Biochemist: A tyrosine on a helix near the C-terminus marks this site on our target, a bacterial microcompartment family protein. The binder is a nanobody, and each chain is numbered sequentially, without an antibody scheme.

Target: MSESIGLIETKGLTGSIEASDAMAKAAAVTLVKQISIGGGFLTVLVKGDVGSVKAAVEAGAEAANRVGELVGSNVIARPHEELLKYFGA

Starting nanobody: QVQLQESGGGLVQPGGSLRLSCAASGFTISDYIMSWVRQAPGEGREWVSSIFELLDRTYYADSVKGRFTIARDNVKNTLYLLMDSLKSDDTAVYYCARIGFDGEYDSWGQGTQVTVSS

Here is the predicted structure of the unmutated complex.
Amino acid sequence: MSESIGLIETKGLTGSIEASDAMAKAAAVTLVKQISIGGGFLTVLVKGDVGSVKAAVEAGAEAANRVGELVGSNVIARPHEELLKYFGA
Amino acid sequence: QVQLQESGGGLVQPGGSLRLSCAASGFTISDYIMSWVRQAPGEGREWVSSIFELLDRTYYADSVKGRFTIARDNVKNTLYLLMDSLKSDDTAVYYCARIGFDGEYDSWGQGTQVTVSS
């Protein structure tokens, strides 16, 4: 079973924390990593099957947008191995 | 060994343009988040821009949006900062930095001076 990844990008920690919580509660996904990009930009990565990841990202993006600054979100159904390697996934 | 070497700084009039370069050795820049950070005299370091090539994303501080462009040349393993519409507030030493996999800066260049003065 191949795993997909989901990403939530925020400016500010509050949105990132809330998105992480919402993603974990919305679907069967694993929170892999939160990484700082600089300037208060953060990216949170989850993994799981594609359906779970899509549901998690929808919930996480909504949560981030409600309490903070959502910059972007994405679902990558079959992520390239270099991207997975970077996140240690 | 990881090394970063900046160049391209200089004296320029307000409204002018500069292109900064950061030659990297000992690692492949496309595998890391790369950043430009600046420090004005007597000030702390201020993040300017980052590029996360694996996600094909670029990021800018509000103070430089629309004026600066971060870019790279993977063949030359070189990071660039294209600076347009320069202002006196942009006067600083500009550093190239690498963000490690833990999200912390783990390598810095020596810096290149940019001075914007009439």

Structural biologist: That tyrosine is target Y86, and the site extends onto strands bearing hydrophobic I37 and acidic E9. All structures and effects here come from comparing computed models of the interface, not from measurement.

Biochemist: Each variant builds on the current lead, initially the starting nanobody, and only improvements carry forward. What do F52Y and L54K in CDR2 do?

Structural biologist: They are predicted to diminish binding greatly. Binder F52 originally rests against target I37, Y86 and F87, and L54 against target E82, L83 and Y86. Polar groups may suit that mostly greasy patch poorly, but the variant cannot be placed reliably.

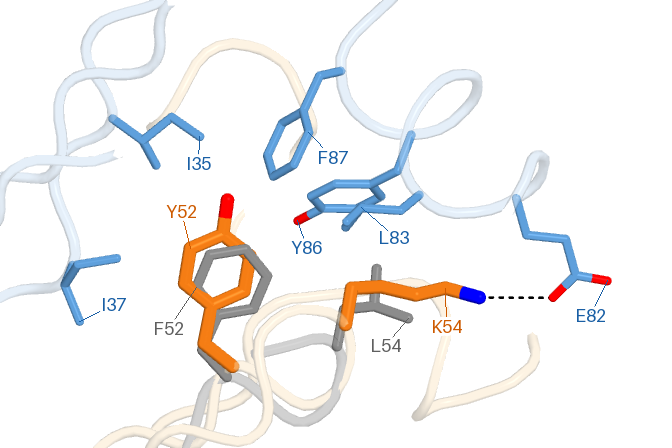
F52Y and L54K near target I37, L83 and Y86, with old side chains gray, new ones orange and target residues blue. Throughout, dashed lines are the polar contacts of just the one model drawn; the text counts only contacts that most of the models share.

Biochemist: How about S35E in CDR1 with R57I in CDR2?

Structural biologist: Predicted binding diminishes. Binder E35 gains a hydrogen bond to the target's G38 backbone, but I57 merely touches target E9, where arginine forms a salt bridge. Leaving that carboxylate beside a hydrocarbon may outweigh the gain.

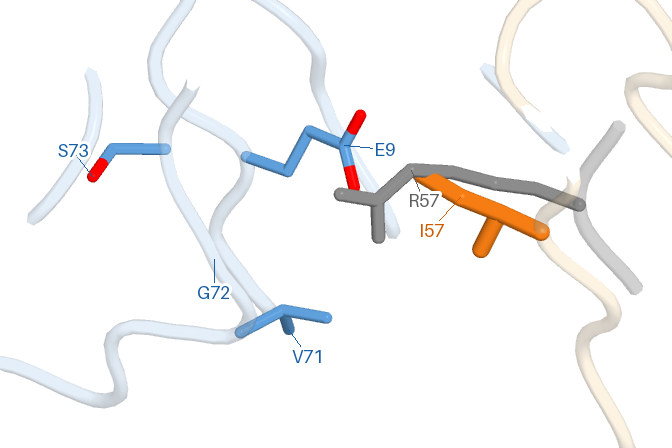
R57I beside target E9 and V71.

Biochemist: And L55H with Y59N, both in CDR2?

Structural biologist: This pair is expected to diminish binding. Binder position 55 trades packing against target L7 and L83 for a hydrogen bond to N74. Binder N59 still hydrogen-bonds to target E9 but lacks the tyrosine's packing there. Polar contacts seem a poor exchange for buried surface here.

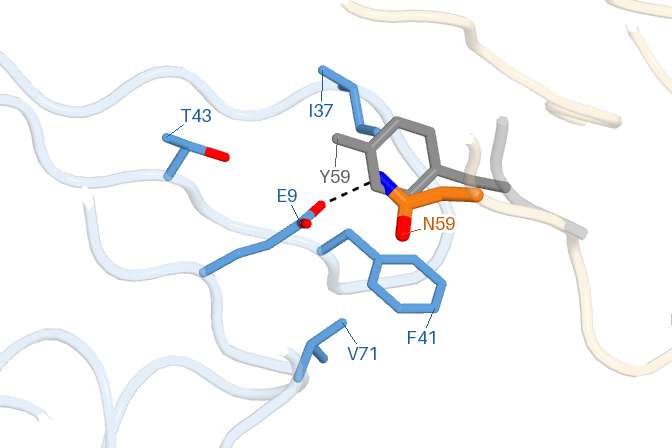
Y59N among target E9, I37 and F41.

Biochemist: What happens with S50W and Y59S in that loop?

Structural biologist: Modelled binding diminishes sharply, and no dependable arrangement emerges. The substitutions remove both the serine hydroxyl that bonds to the target's I37 backbone and the ring covering target E9, I37 and F41. Either loss could matter.

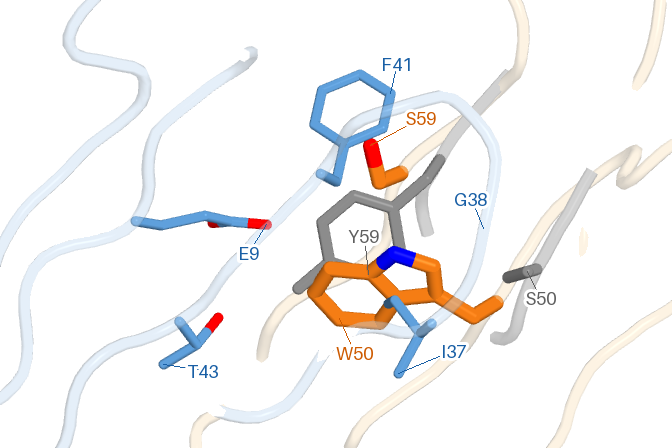
S50W and Y59S near target E9, I37 and F41.

Biochemist: What about I33N in CDR1 with L54F?

Structural biologist: They are predicted to diminish binding severely, leaving the nanobody's position uncertain. Binder I33 normally lies against target I35, I37 and Y86. Asparagine may be too polar for those neighbours, or phenylalanine too bulky beside the target helix.

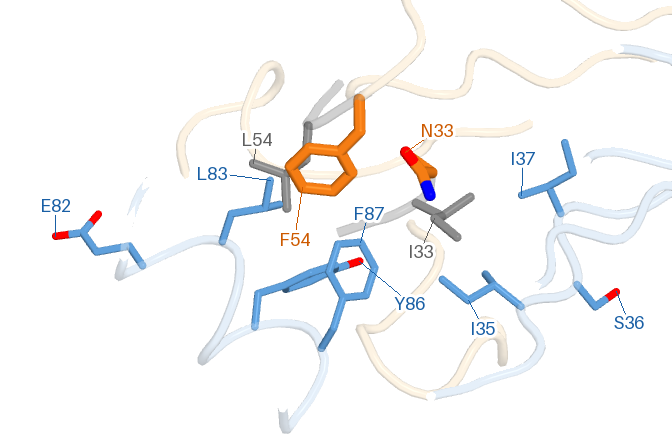
I33N and L54F near target I37, L83 and Y86.

Biochemist: And D31K in CDR1 with F52W?

Structural biologist: Together they are predicted to boost binding, and they become the current lead. Lysine contacts target E82, replacing an aspartate that probably repels it. Binder W52 keeps target I37 and Y86 and reaches T43 and L83, though F87 drops away. Charge relief and the broader ring could both contribute.

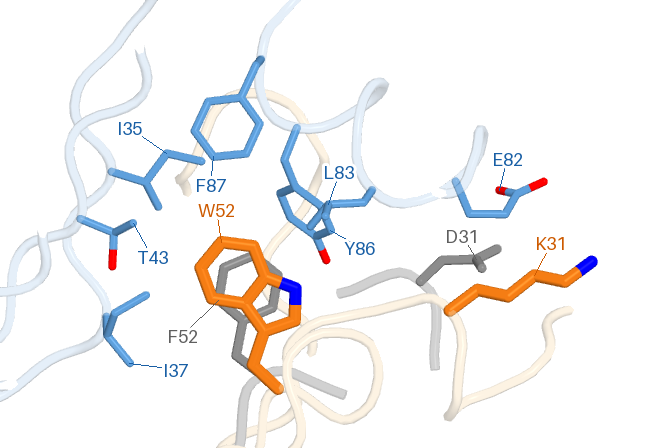
D31K and F52W with target I37, T43, E82 and Y86.

Biochemist: From there, what do I33A and L54F do?

Structural biologist: Computed binding diminishes steeply, with no trustworthy pose. Alanine removes most of the side chain touching target Y86, while phenylalanine replaces a leucine fitted against target E82 and L83. Both variants containing L54F also change binder I33, so the cause stays unresolved.

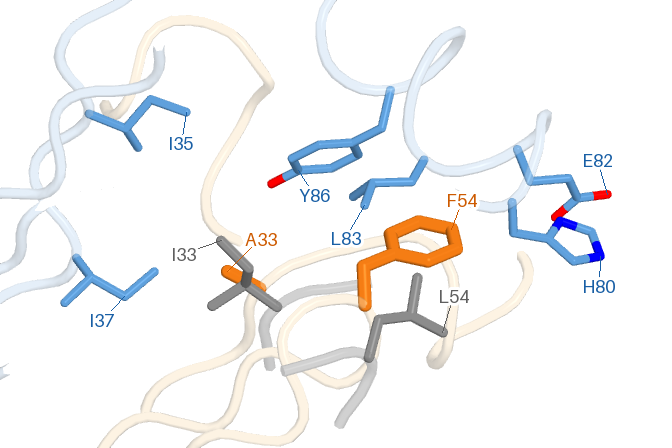
I33A and L54F near target E82, L83 and Y86.

Biochemist: Suppose S50W comes with I99W in CDR3?

Structural biologist: That is expected to diminish binding. Both tryptophans contact target I37, but the serine's hydrogen bond disappears, binder W52 leaves target T43, and binder Y59 loses packing against target E9 and I37. The added bulk may displace well-seated neighbours.

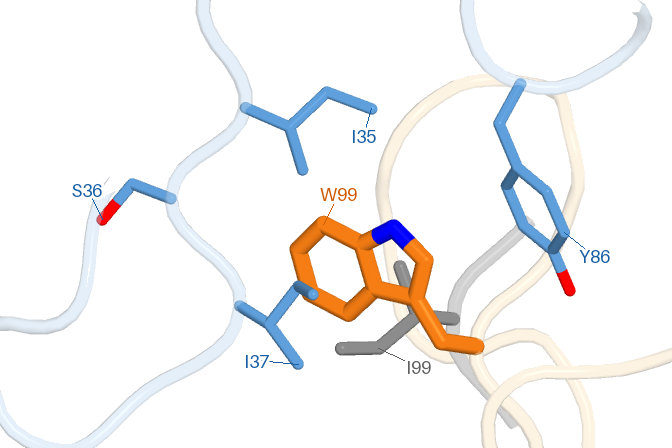
I99W beside target S36, I37 and Y86.

Biochemist: What of D102S and G103A in CDR3?

Structural biologist: Predicted binding is essentially unchanged, so the current lead stays. Binder position 102 only grazes target K33 either way. Alanine adds packing against target I35, perhaps offset by lost hydrogen bonds to target I37 and K33.

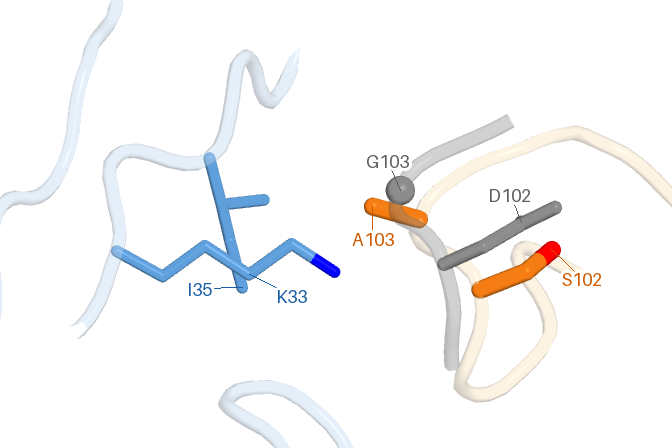
D102S and G103A beside target K33 and I35.

Biochemist: How does Y32S in CDR1 fare with R57L?

Structural biologist: It is predicted to diminish binding greatly. Binder position 32 loses only a glancing contact with target Y86, whereas leucine gives up the salt bridge to target E9 and hardly reaches it. As with R57I, that acid may miss a polar partner.

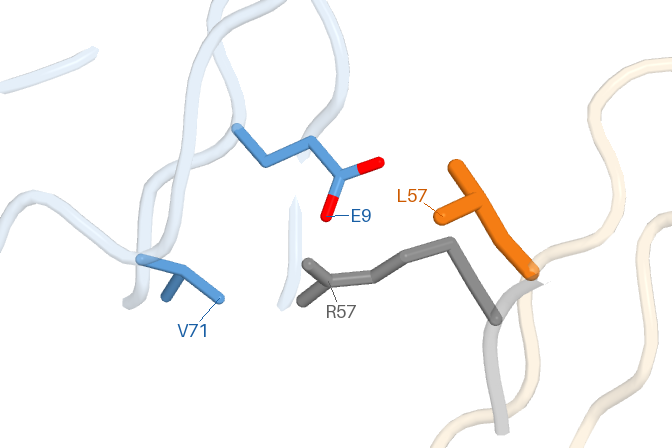
R57L beside target E9 and V71.

Biochemist: And Y32D with W52L?

Structural biologist: Binding diminishes in the prediction. Binder position 32 remains marginal, but L52 just brushes target I37, where tryptophan spans I37, T43, L83 and Y86. Leucine looks too small to bridge strands and helix.

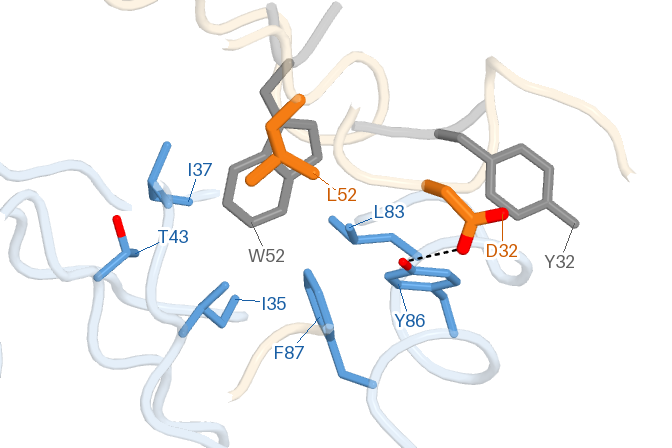
Y32D and W52L near target I37, T43, L83 and Y86.

Biochemist: What about W52V with F101N in CDR3?

Structural biologist: These are expected to diminish binding markedly. Valine retains only target I37. Binder N101 preserves the backbone hydrogen bond to target K33 but loses the ring's contacts with K85 and Y86. Removing both aromatics probably leaves the target helix poorly covered.

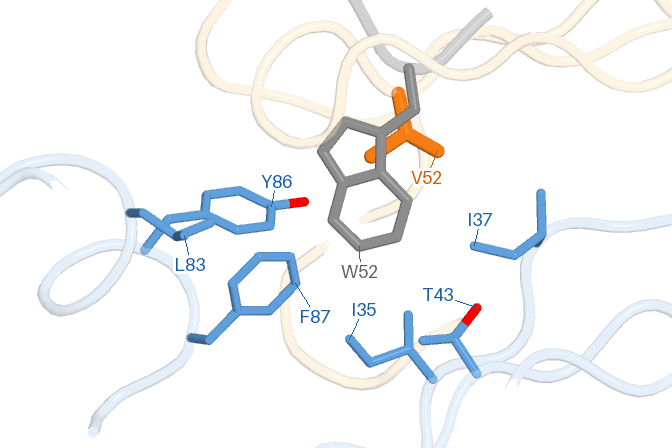
W52V among target I37, L83 and Y86.

Biochemist: And I99L with G103T in CDR3?

Structural biologist: They boost predicted binding and join the current lead. Binder L99 keeps its backbone hydrogen bond to target Y86 and adds packing there, while T103 settles against target I35, which glycine scarcely reaches. The closer fit apparently outweighs lost hydrogen bonds to target I37 and K33.

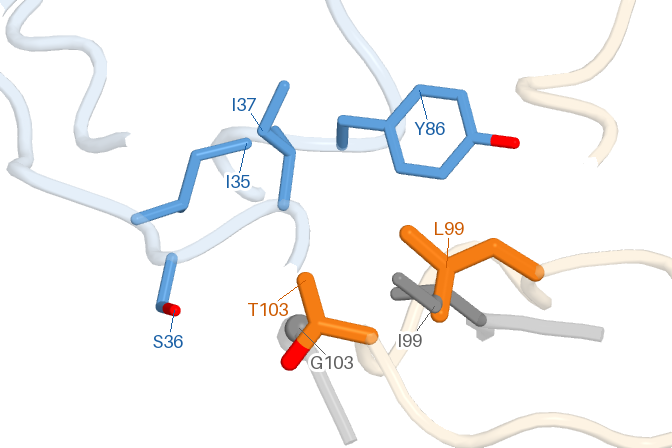
I99L and G103T beside target I35 and Y86.

Biochemist: What follows from K31N and I33L in CDR1?

Structural biologist: Modelled binding diminishes substantially. In the current lead, binder K31 forms a salt bridge with target E82, which neutral asparagine cannot. Binder L33 retains target I37 and the backbone bond to Y86 but stops packing against that tyrosine. Both charge and branching may count.

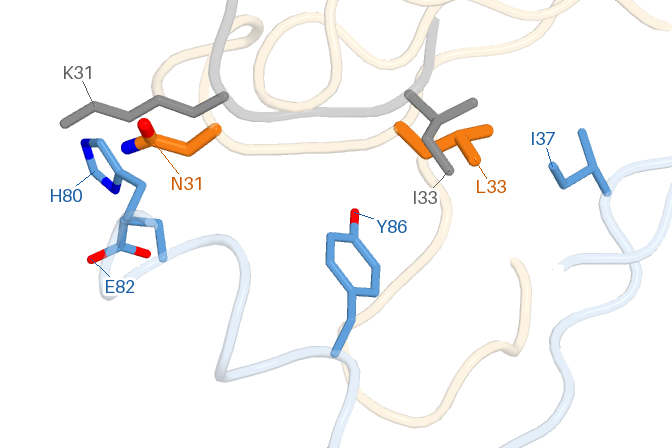
K31N and I33L near target I37, E82 and Y86.

Biochemist: How about R57S with D102N?

Structural biologist: The pair is predicted to boost binding and is carried forward. Serine hydrogen-bonds to target E9, replacing arginine's salt bridge there and its bond to target N74. A small polar partner thus seems sufficient. Binder position 102 has no stable contact before or after, so the contacts don't explain the gain.

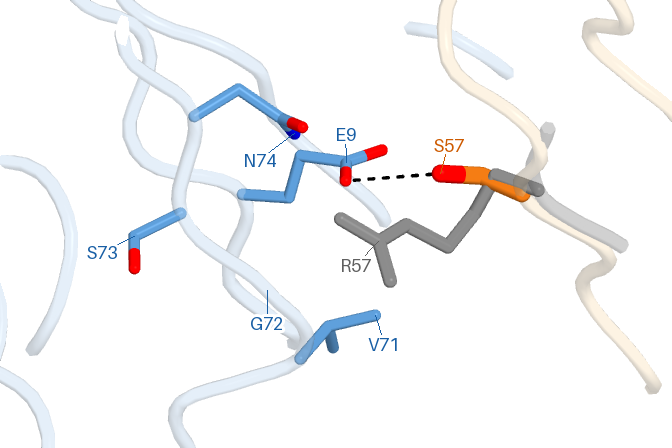
R57S beside target E9 and N74.

Biochemist: And S50T with T103E?

Structural biologist: Expected binding diminishes. Binder position 50 still only skims target I37. Binder E103 keeps target I35 and adds a salt bridge to K33 and a hydrogen bond to the S36 backbone, yet binder W52 loses target Y86. That aromatic contact may be worth more than the new bonds.

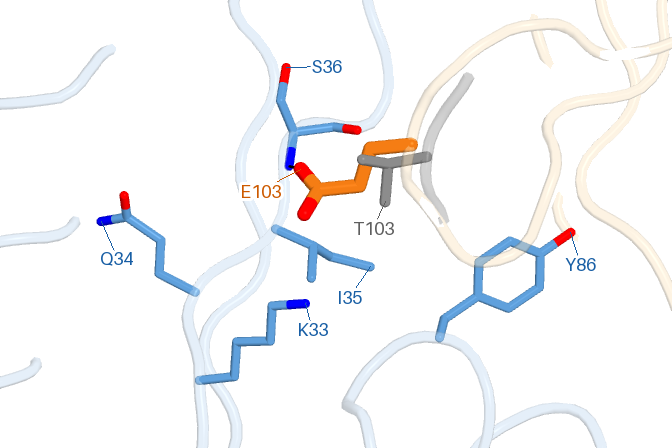
T103E near target K33, I35 and S36.

Biochemist: What do W52Y and T103L do?

Structural biologist: They are predicted to diminish binding sharply. Binder W52 now covers target I35, I37, T43, L83, Y86 and F87, whereas tyrosine reaches only I37 and Y86. Binder L103 keeps target I35, so the smaller ring is the likelier cause, although the salt bridge to target E82 also goes.

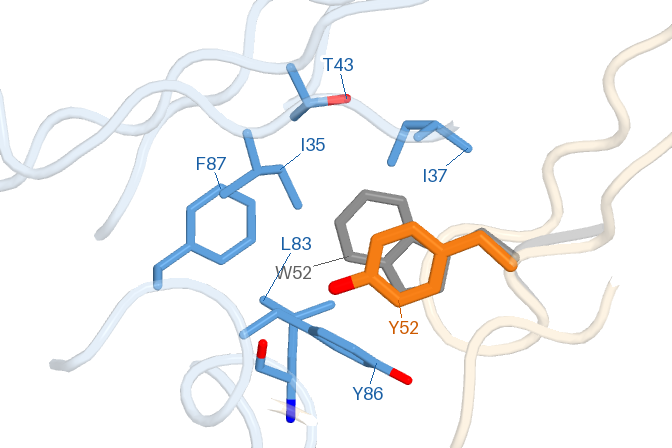
W52Y among target I37, T43, Y86 and F87.

Biochemist: What about K31Q with Y59I?

Structural biologist: Computed binding diminishes greatly. Glutamine forfeits the salt bridge to target E82. Isoleucine holds target I37 and F41 but loses V71 and all contact with E9, including the hydrogen bond. Each acid loses a partner, which plausibly explains the drop.

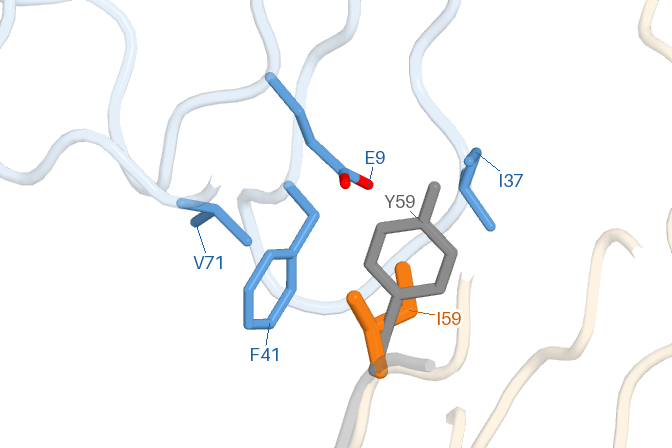
Y59I among target E9, I37, F41 and V71.

Biochemist: And L54I with L55Q?

Structural biologist: This variant is expected to diminish binding. Binder I54 keeps target H80 and E82 but misses L83, while binder Q55 keeps target L7 and L83 but misses E9. The salt bridge to target E82 and binder S57's hydrogen bond also vanish, suggesting the leucines help seat their neighbours.

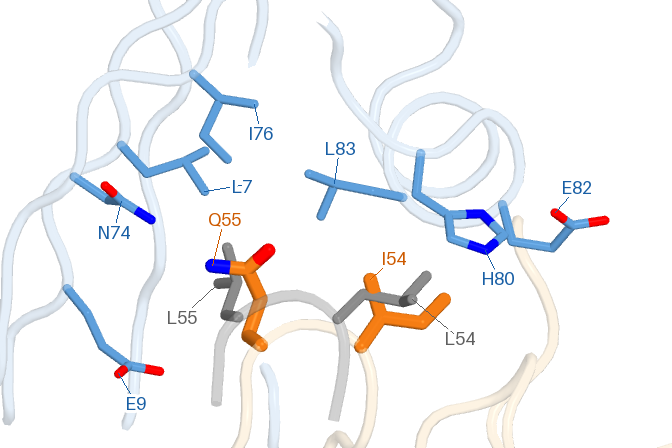
L54I and L55Q near target L7, E9, E82 and L83.

Biochemist: Which design comes out best overall?

Structural biologist: The one carrying D31K, F52W, R57S, I99L, D102N and G103T, which together are predicted to boost binding greatly over the start, with a confidently modelled interface.

Final nanobody: QVQLQESGGGLVQPGGSLRLSCAASGFTISKYIMSWVRQAPGEGREWVSSIWELLDSTYYADSVKGRFTIARDNVKNTLYLLMDSLKSDDTAVYYCARLGFNTEYDSWGQGTQVTVSS

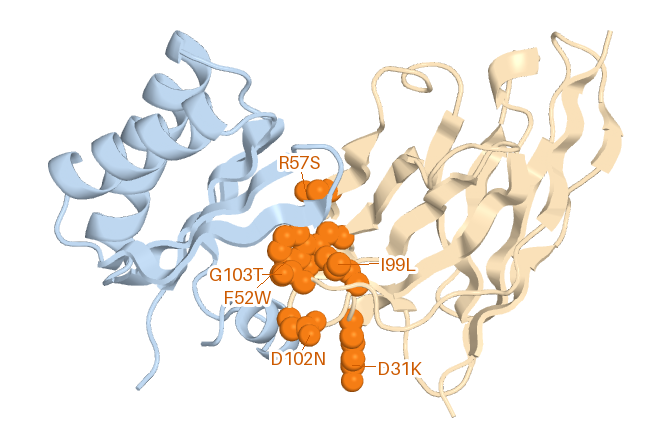
The final complex, with the target pale blue, the binder pale orange and side chains that differ from the start as orange spheres.

Biochemist: So what does this target want from a binder?

Structural biologist: Substitutions come in pairs, so individual preferences are inferences. The predictions favor a hydrophobic centre, with binder W52 spanning the target's strands and helix. Around it, binder I33, L99 and F101 enclose target Y86, binder L54 and L55 cover target L83, and binder T103 meets target I35.

For the target's acids, they favor a positive side chain at binder position 31 facing E82, and hydroxyls from binder S57 and Y59 facing E9. Framework W47 lies against target G38, G39 and F41, and framework D62 pairs with target K11, though neither is varied.

They disfavor smaller residues at binder position 52, aliphatic ones at 57, loss of the tyrosine at 59, extra bulk at 50, and reshaping of I33 or the CDR2 leucines. New polar bonds seem a poor bargain when the central packing loosens.